The starting design is a 71-residue helical minibinder, modelled against an antitoxin from Enterobacterales.

Target sequence: MSSKITGLSSSQMKQPATPLWESAGLPAGSGVSLLNAIQKGFPVDSINRLNTELGWPKMVLLEIMGINERNYARRKAGNGLLKSDESERVARLVRTIDAATDLFEGDRVSALDWITRPAPALAGSRPLELLSSEAGAVEVNRLIGRLQHGVFS

Starting design: FFSKEEYRGKLDEARRLIEALAGASGEEAEELERELRKILRWLYANYNPEYATPEELEEVERRFKEVVASQ

Structure prediction before any mutation:
């Protein structure tokens, strides 16, 4: 008996995985709506959801987002929100992971592997490292776009 | 960085899958095409001139496009 649907005919297996944006509980919308949500601050619970969805230790996520552990614990206890700059870093990370997942045809494992390893196209920097700044994130997303469209458009 | 052996293994895998795609149809062809797009994106994303020449990647990409167009 098959222990899992390897999905040769399964339409569920051919659908893209739920975007990380959605599964992390981030607000729907784009443009002005997204800007307002970032300015308000994302729910602090999004860090727990990212820990679950990515399998990354919470401490690693806090470091990437520039969130002090004591401040996080305090805000979590009060059902608080991330700061605007912290929310921007969350949005940046999650959007980039979703773009990389699309690049690898819905394969999040390959996307995360690429994001966390040195990339020759980034002069040996890891894509994850460049996401610490808006300029770096622009470069990573431009590279993803080139790889996605320039190779197969 | 991935190793040269890993990189060249992916390049050879792409070549084998392109041949398989040429003889495939229906859902099998769709699956092979998706896997090939993933591998080709991987090869370009991790390209290292010490591991392969640009001509090698360009030839594999060209062959892939030819086979897809003939579907």
């Amino acid at each position: 008996m098959s222990s899992k649907i390897t999905g040769l005919s399964s339409s569920q297996m051919k659908q893209p995985a739920t975007p990380l944006w959605e599964s992390a509980g981030l607000p729907a919308g784009s443009g002005v709506s997204l800007l307002n949500a970032i300015q308000k601050g994302f729910p602090v619970d999004s860090i727990n959801r990212l820990n679950t969805e990515l399998g990354w230790p919470k401490m690693v996520l806090l470091e990437i987002m520039g969130i002090n552990e004591r401040n996080y614990a305090r805000r979590k206890a009060g059902n608080g929100l991330l700061k605007s700059d912290e929310s921007e870093r969350v949005a940046r990370l999650v959007r980039t992971i979703d773009a990389a997942t699309d690049l690898f045809e819905g394969d999040r494992v390959s996307a995360l592997d690429w994001i966390t390893r040195p990339a020759p196209a980034l002069a040996g920097s890891r894509p994850l490292e460049l996401l610490s700044s808006e300029a770096g994130a622009v470069e990573v997303n431009r590279l993803i776009g080139r790889l996605q469209h320039g190779v197969f458009s | 960085f991935f190793s040269k052996e890993e990189y060249r293994g992916k390049l050879d895998e792409a070549r084998r899958l392109i041949e398989a795609l040429a003889g495939a149809s229906g859902e099998e062809a769709e699956e092979l095409e998706r896997e090939l797009r993933k591998i080709l994106r991987w090869l370009y994303a991790n390209y290292n001139p010490e591991y392969a020449t640009p001509e090698e990647l360009e030839e594999v990409e060209r062959r892939f496009k030819e086979v897809v167009a003939s579907q």

The binder's second helix makes most of the contacts, pairing basic residues with target E105 and D107 and resting against target L103 and F104. Its third helix meets target V151 and F152, while its N-terminal loop lies by target R117 to P120. All structures and effects on binding here are computed, based on a model's assessment of the interface, and none is measured.

## Trial 1: F2→V

Binder F2 rests against target D113 and R117. Does F2→V help or hurt? Neither, in the prediction, so F2 stays. Valine keeps only the R117 contact, and binder L40 loses touch with target F152. The ring seems dispensable.

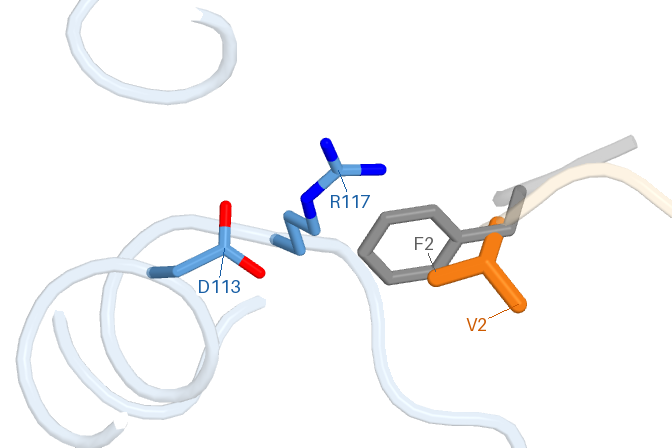
F2→V by target D113 and R117, with the old side chain gray, the new one orange and target residues blue. Here and below, any dashes link polar atoms that lie close in one sampled model; the discussion ignores those that don't recur across predictions.

## Trial 2: Y44→F/A45→Y

On the second helix, Y44 touches target V151 and A45 touches target W114. Does Y44→F/A45→Y do anything to binding at all? Yes, it weakens predicted binding, and both mutations are dropped. The model cannot place this variant reliably. Tyrosine may be too bulky at 45, though the hydroxyl lost at 44 could also matter.

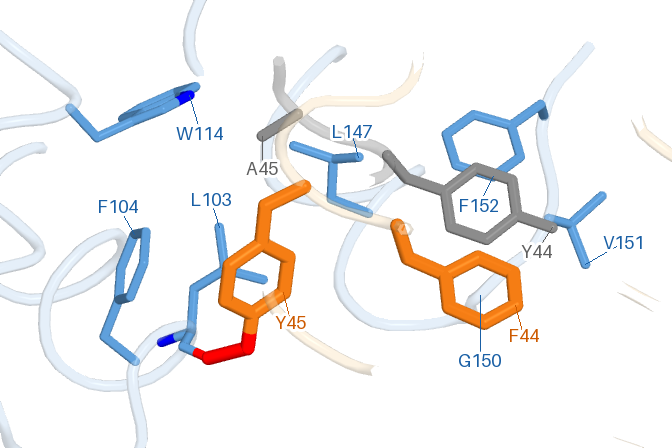
Y44→F/A45→Y with target W114, L147 and V151.

## Trial 3: R41→K/N48→M

Binder R41 hydrogen-bonds to the backbone of target L103, touches L103 and F152, and forms a salt bridge with E105. Binder N48, in a loop, has no steady partner. If we make R41→K/N48→M, do we lose affinity? No, we are predicted to gain it, and this becomes the best design so far.

Lysine keeps arginine's contacts and adds a hydrogen bond to target Q148. Methionine settles against target P120, while binder A45 leaves target W114. Either new contact could explain the gain.

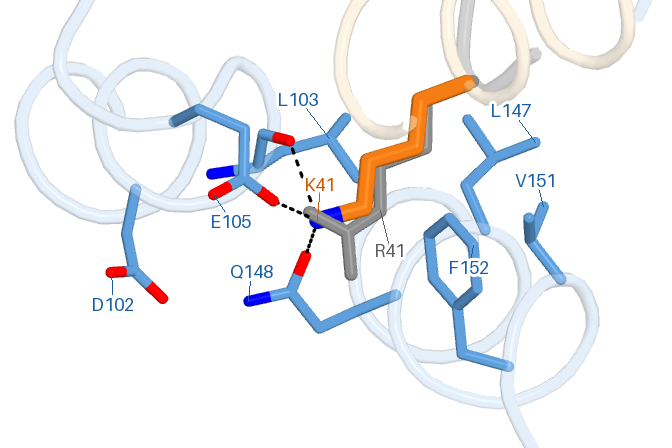
R41→K among target L103, E105, Q148 and F152.

## Trial 4: F2→V

Binder F2 now touches only target R117. Would the F2→V variant bind less well than the best design so far? No, it is expected to bind better, and V2 is carried forward. Valine only grazes R117, so the contacts do not explain the gain. The same mutation is neutral in the starting design, which suggests that its effect depends on context.

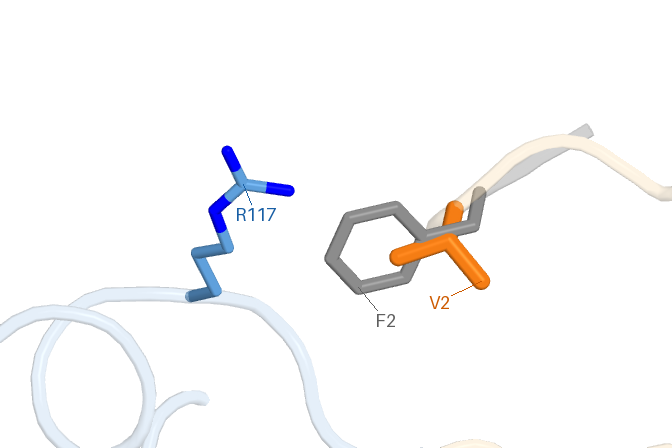
F2→V by target R117, with the old binder laid onto the new pose.

## Trial 5: K41→E

Binder K41 engages target L103, E105 and Q148. Would the K41→E variant bind better or worse? Far worse, by prediction, so K41 stays. No dependable pose emerges. Glutamate probably repels E105, and it cannot donate the hydrogen bonds that lysine does.

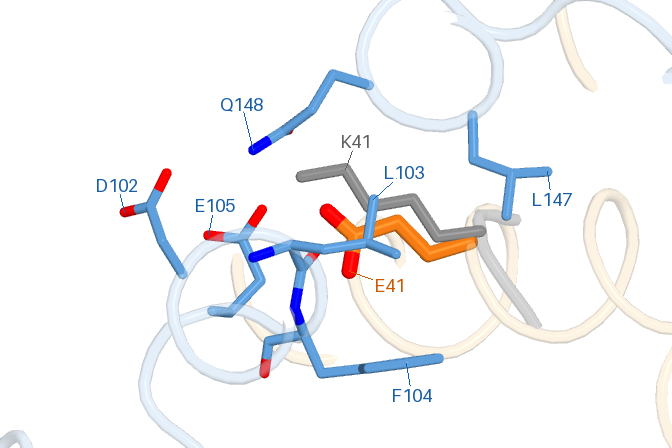
K41→E near target L103, E105 and Q148, with the variant laid onto the earlier pose.

## Trial 6: F1→L

Binder F1 lies across a target loop at P118, P120 and G124. Would you keep the F1→L variant or drop it? Drop it, as modelled binding suffers. Leucine holds both prolines but misses G124, suggesting that the broad ring covers this loop better.

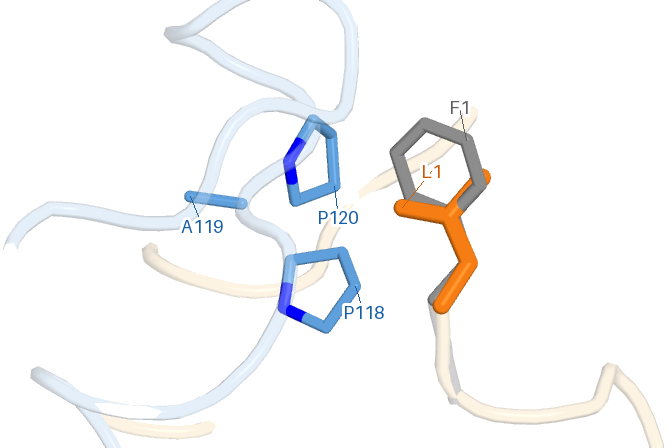
F1→L by target P118, A119 and P120, with the old binder laid onto the new pose.

## Trial 7: K38→R

On the second helix, K38 touches target F104 and E105, forms a salt bridge with D107, and sits near the like charge of target K14. Does K38→R help or hurt? It hurts predicted binding, so K38 stays. Arginine keeps the packing and the salt bridge, and even adds a hydrogen bond to target S110. The contacts leave the loss unexplained.

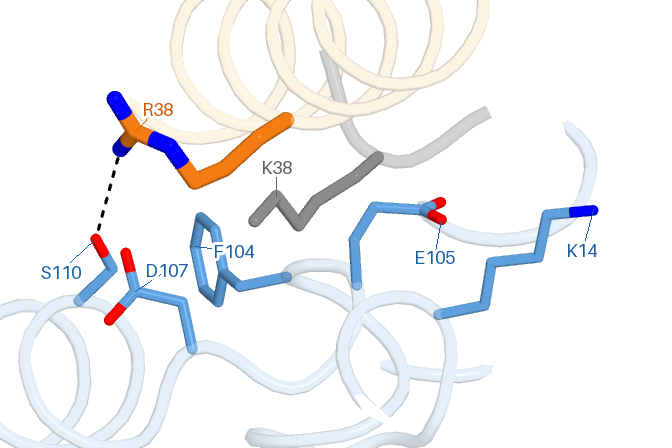
K38→R with target K14, F104, D107 and S110.

## Trial 8: E31→A/M48→R

Binder E31, on the second helix, touches target M13, and binder M48 touches target P120. Does E31→A/M48→R affect binding at all? Yes, it greatly weakens computed binding, and neither mutation is kept. The binder's placement becomes uncertain. A charge may suit the proline surface poorly, or alanine may be too short to reach M13.

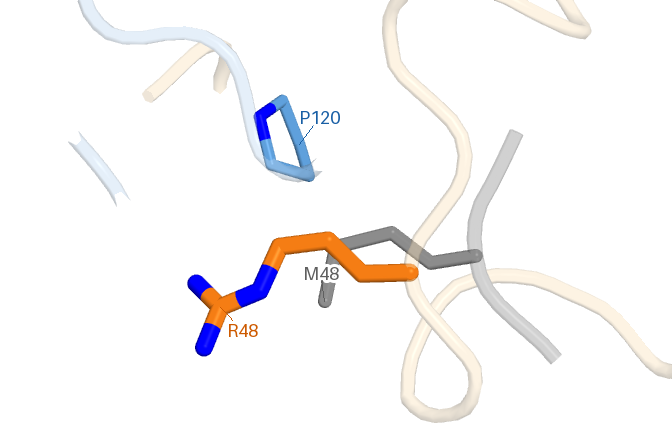
M48→R beside target P120.

## Trial 9: R37→Y/N46→E

On the same helix, R37 forms a salt bridge with target E105, and N46 brushes target P120. If we make R37→Y/N46→E, do we lose affinity? Yes, predicted affinity falls sharply, and the pair is dropped. The model finds no convincing pose. Removing a positive charge and adding a negative one plausibly weakens attraction to the target's acidic loop, though each mutation's share is unknown.

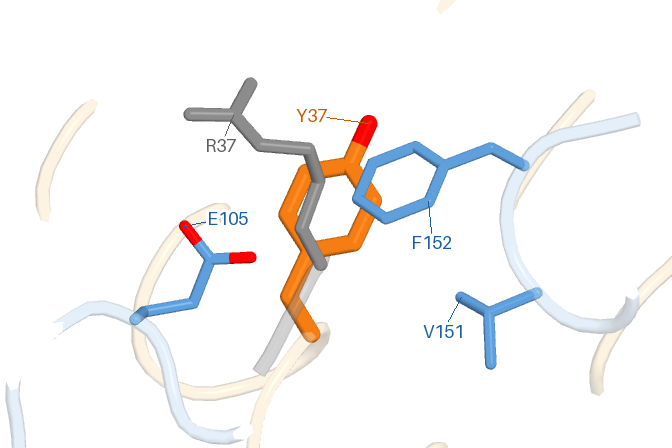
R37→Y with target E105, V151 and F152.

## Trial 10: K38→Y

Binder K38 still pairs with target D107, beside F104 and E105. Would the K38→Y variant bind less well than the best design so far? Yes, much less well in the model, so lysine remains. The pose is unreliable, but tyrosine cannot form the salt bridge. Since arginine also falls short, both charge and lysine's slender shape seem to matter.

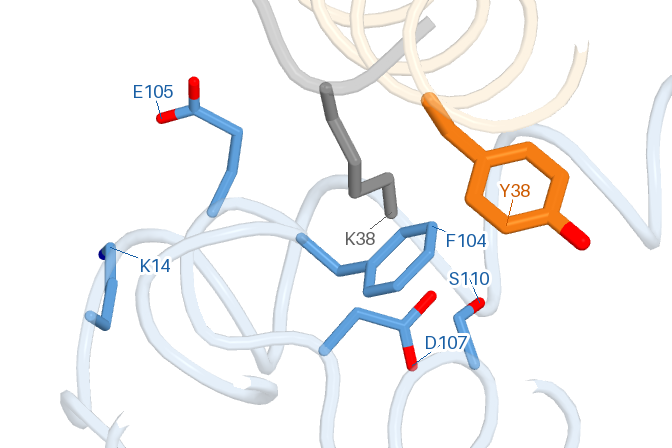
K38→Y with target F104, E105 and D107.

## Trial 11: E61→R

On the third helix, E61 now only skims target G150. Would the E61→R variant bind better or worse? Better, according to the prediction, and R61 is carried forward. Arginine rests on target V151 and hydrogen-bonds to the backbone of V151 and S153, while binder W42 regains contact with target F104. A long hydrogen-bond donor probably suits the oxygens of the target's C-terminal tail better than an acid does.

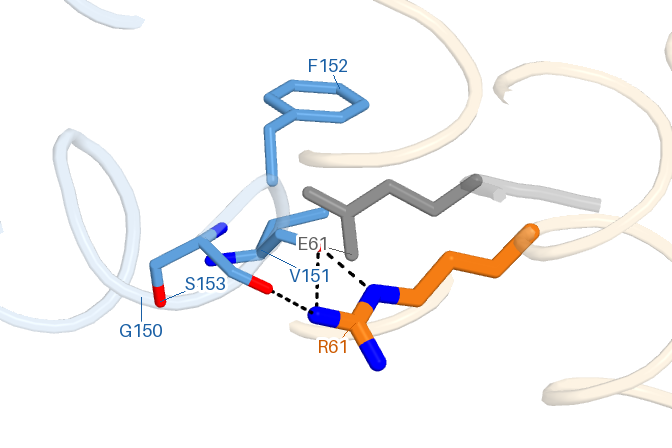
E61→R along target G150, V151, F152 and S153.

## Trial 12: K65→E

One turn along, binder K65 hydrogen-bonds to the backbone of target S153. Would you keep the K65→E variant or drop it? Either way, predicted binding hardly shifts, and the best design so far retains K65. Glutamate keeps that bond, adds another to S153 and touches target F152. However, binder W42 loses target F104 and binder R61 loses its hydrogen bond to target V151, so gains and losses may cancel.

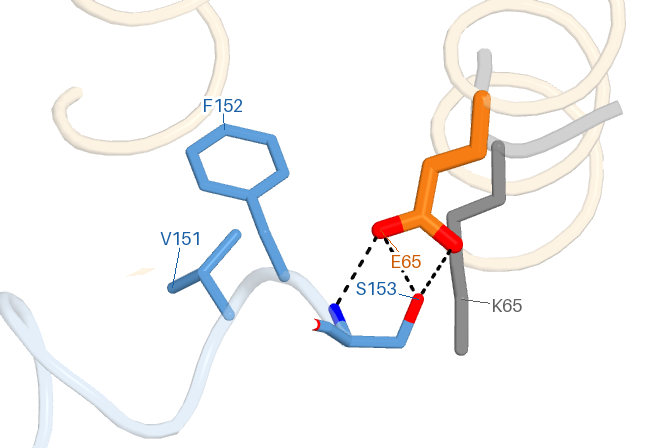
K65→E beside target V151, F152 and S153.

## Trial 13: F1→T/K41→Y

Binder F1 covers target P118, P120 and G124, while binder K41 engages target L103, E105, Q148 and F152. Does F1→T/K41→Y help or hurt? It hurts modelled binding badly and is dropped.

Threonine merely brushes target R117 and P118. Tyrosine nestles among target L103, F104, L147, V151 and F152, and binder A45 regains target W114, but lysine's salt bridge and hydrogen bonds vanish. The extra nonpolar contact apparently cannot repay the combined losses.

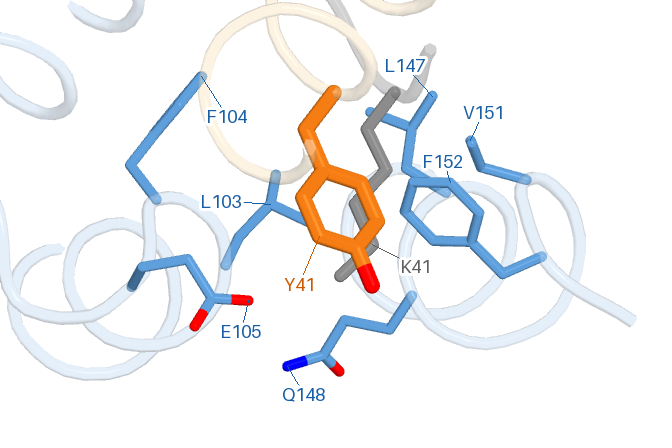
K41→Y among target L103, F104, E105, L147 and F152.

## Trial 14: L40→I/K65→E

Binder L40, on the second helix, touches target F152, and binder K65 bonds to the backbone of target S153. Does L40→I/K65→E do anything to binding? Yes, it strengthens predicted binding, and both mutations are kept.

Binder I40, E65 and R61 now all touch target F152. E65 adds a hydrogen bond to S153, while R61 loses its bond to target V151. Because K65→E alone is neutral, isoleucine appears to make the difference, by itself or with glutamate, perhaps through a snugger fit around F152.

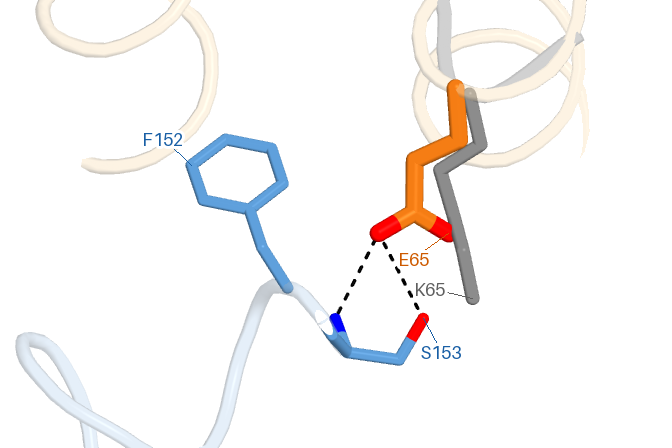
K65→E beside target F152 and S153.

## Trial 15: N46→L/E65→K

Binder N46 grazes target W114 and P120, and binder E65 holds target F152 and S153. If we make N46→L/E65→K, do we lose affinity? Yes, computed affinity falls steeply, so neither is kept.

Leucine presses against target W114 and R117, and lysine keeps only the backbone bond to S153. Binder R61 regains its bond to target V151, but binder F1 loses target P120 and G124, and binder R37 loses its packing against target E105. Leucine may nudge the binder out of position, though its effect is not isolated.

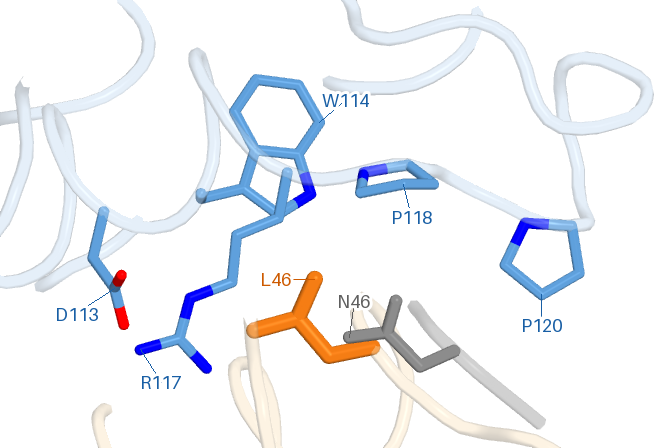
N46→L with target W114, R117 and P120.

## Trial 16: A45→S

Binder A45 now sits against target L147. Would the A45→S variant bind less well than the best design so far? Yes, less well by prediction, so alanine stays. Serine still touches L147, but binder K38 loses contact with target E105. A hydroxyl probably suits this nonpolar spot poorly, and serine also favors helices less than alanine does.

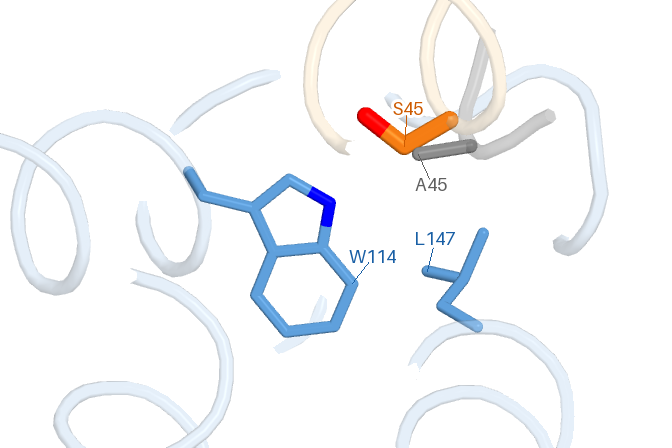
A45→S with target W114 and L147.

## What does this target want from a binder?

The best design overall comes from trial 14. It carries F2→V/L40→I/R41→K/N48→M/E61→R/K65→E and is predicted to bind far better than the start.

Final design: FVSKEEYRGKLDEARRLIEALAGASGEEAEELERELRKIIKWLYANYMPEYATPEELEEVRRRFEEVVASQ

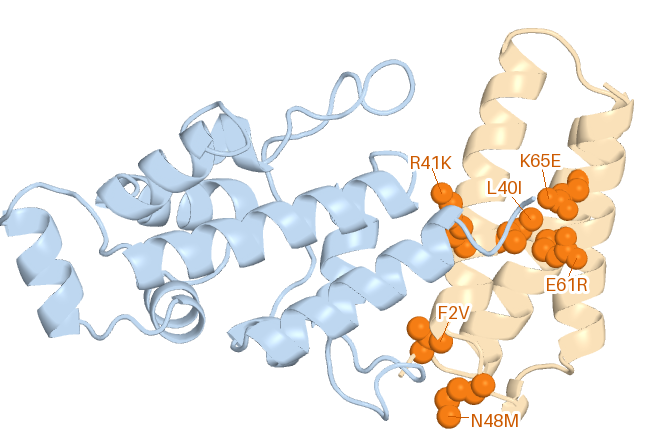
The final complex, with the target pale blue, the binder pale orange and side chains that differ from the start as orange spheres.

The predictions favor a basic face on the binder's second helix, with R37, K38 and K41 meeting target E105 and D107. They also favor enclosing target F152 with binder residues including I40 and F64, while binder R61 and E65 lie along the target's tail. Nonpolar contacts complete the interface: binder F1 and M48 at target P120, binder W42 at target F104, binder Y44 at target V151, and the small binder A45 at target L147. At binder position 2, valine does at least as well as phenylalanine.

The predictions argue most directly against an acid at binder position 41, tyrosine or even arginine at 38, leucine at 1 and serine at 45. Tyrosine at 37, 41 or 45, leucine or glutamate at 46, and arginine at 48 also look risky, though each appears only alongside another mutation.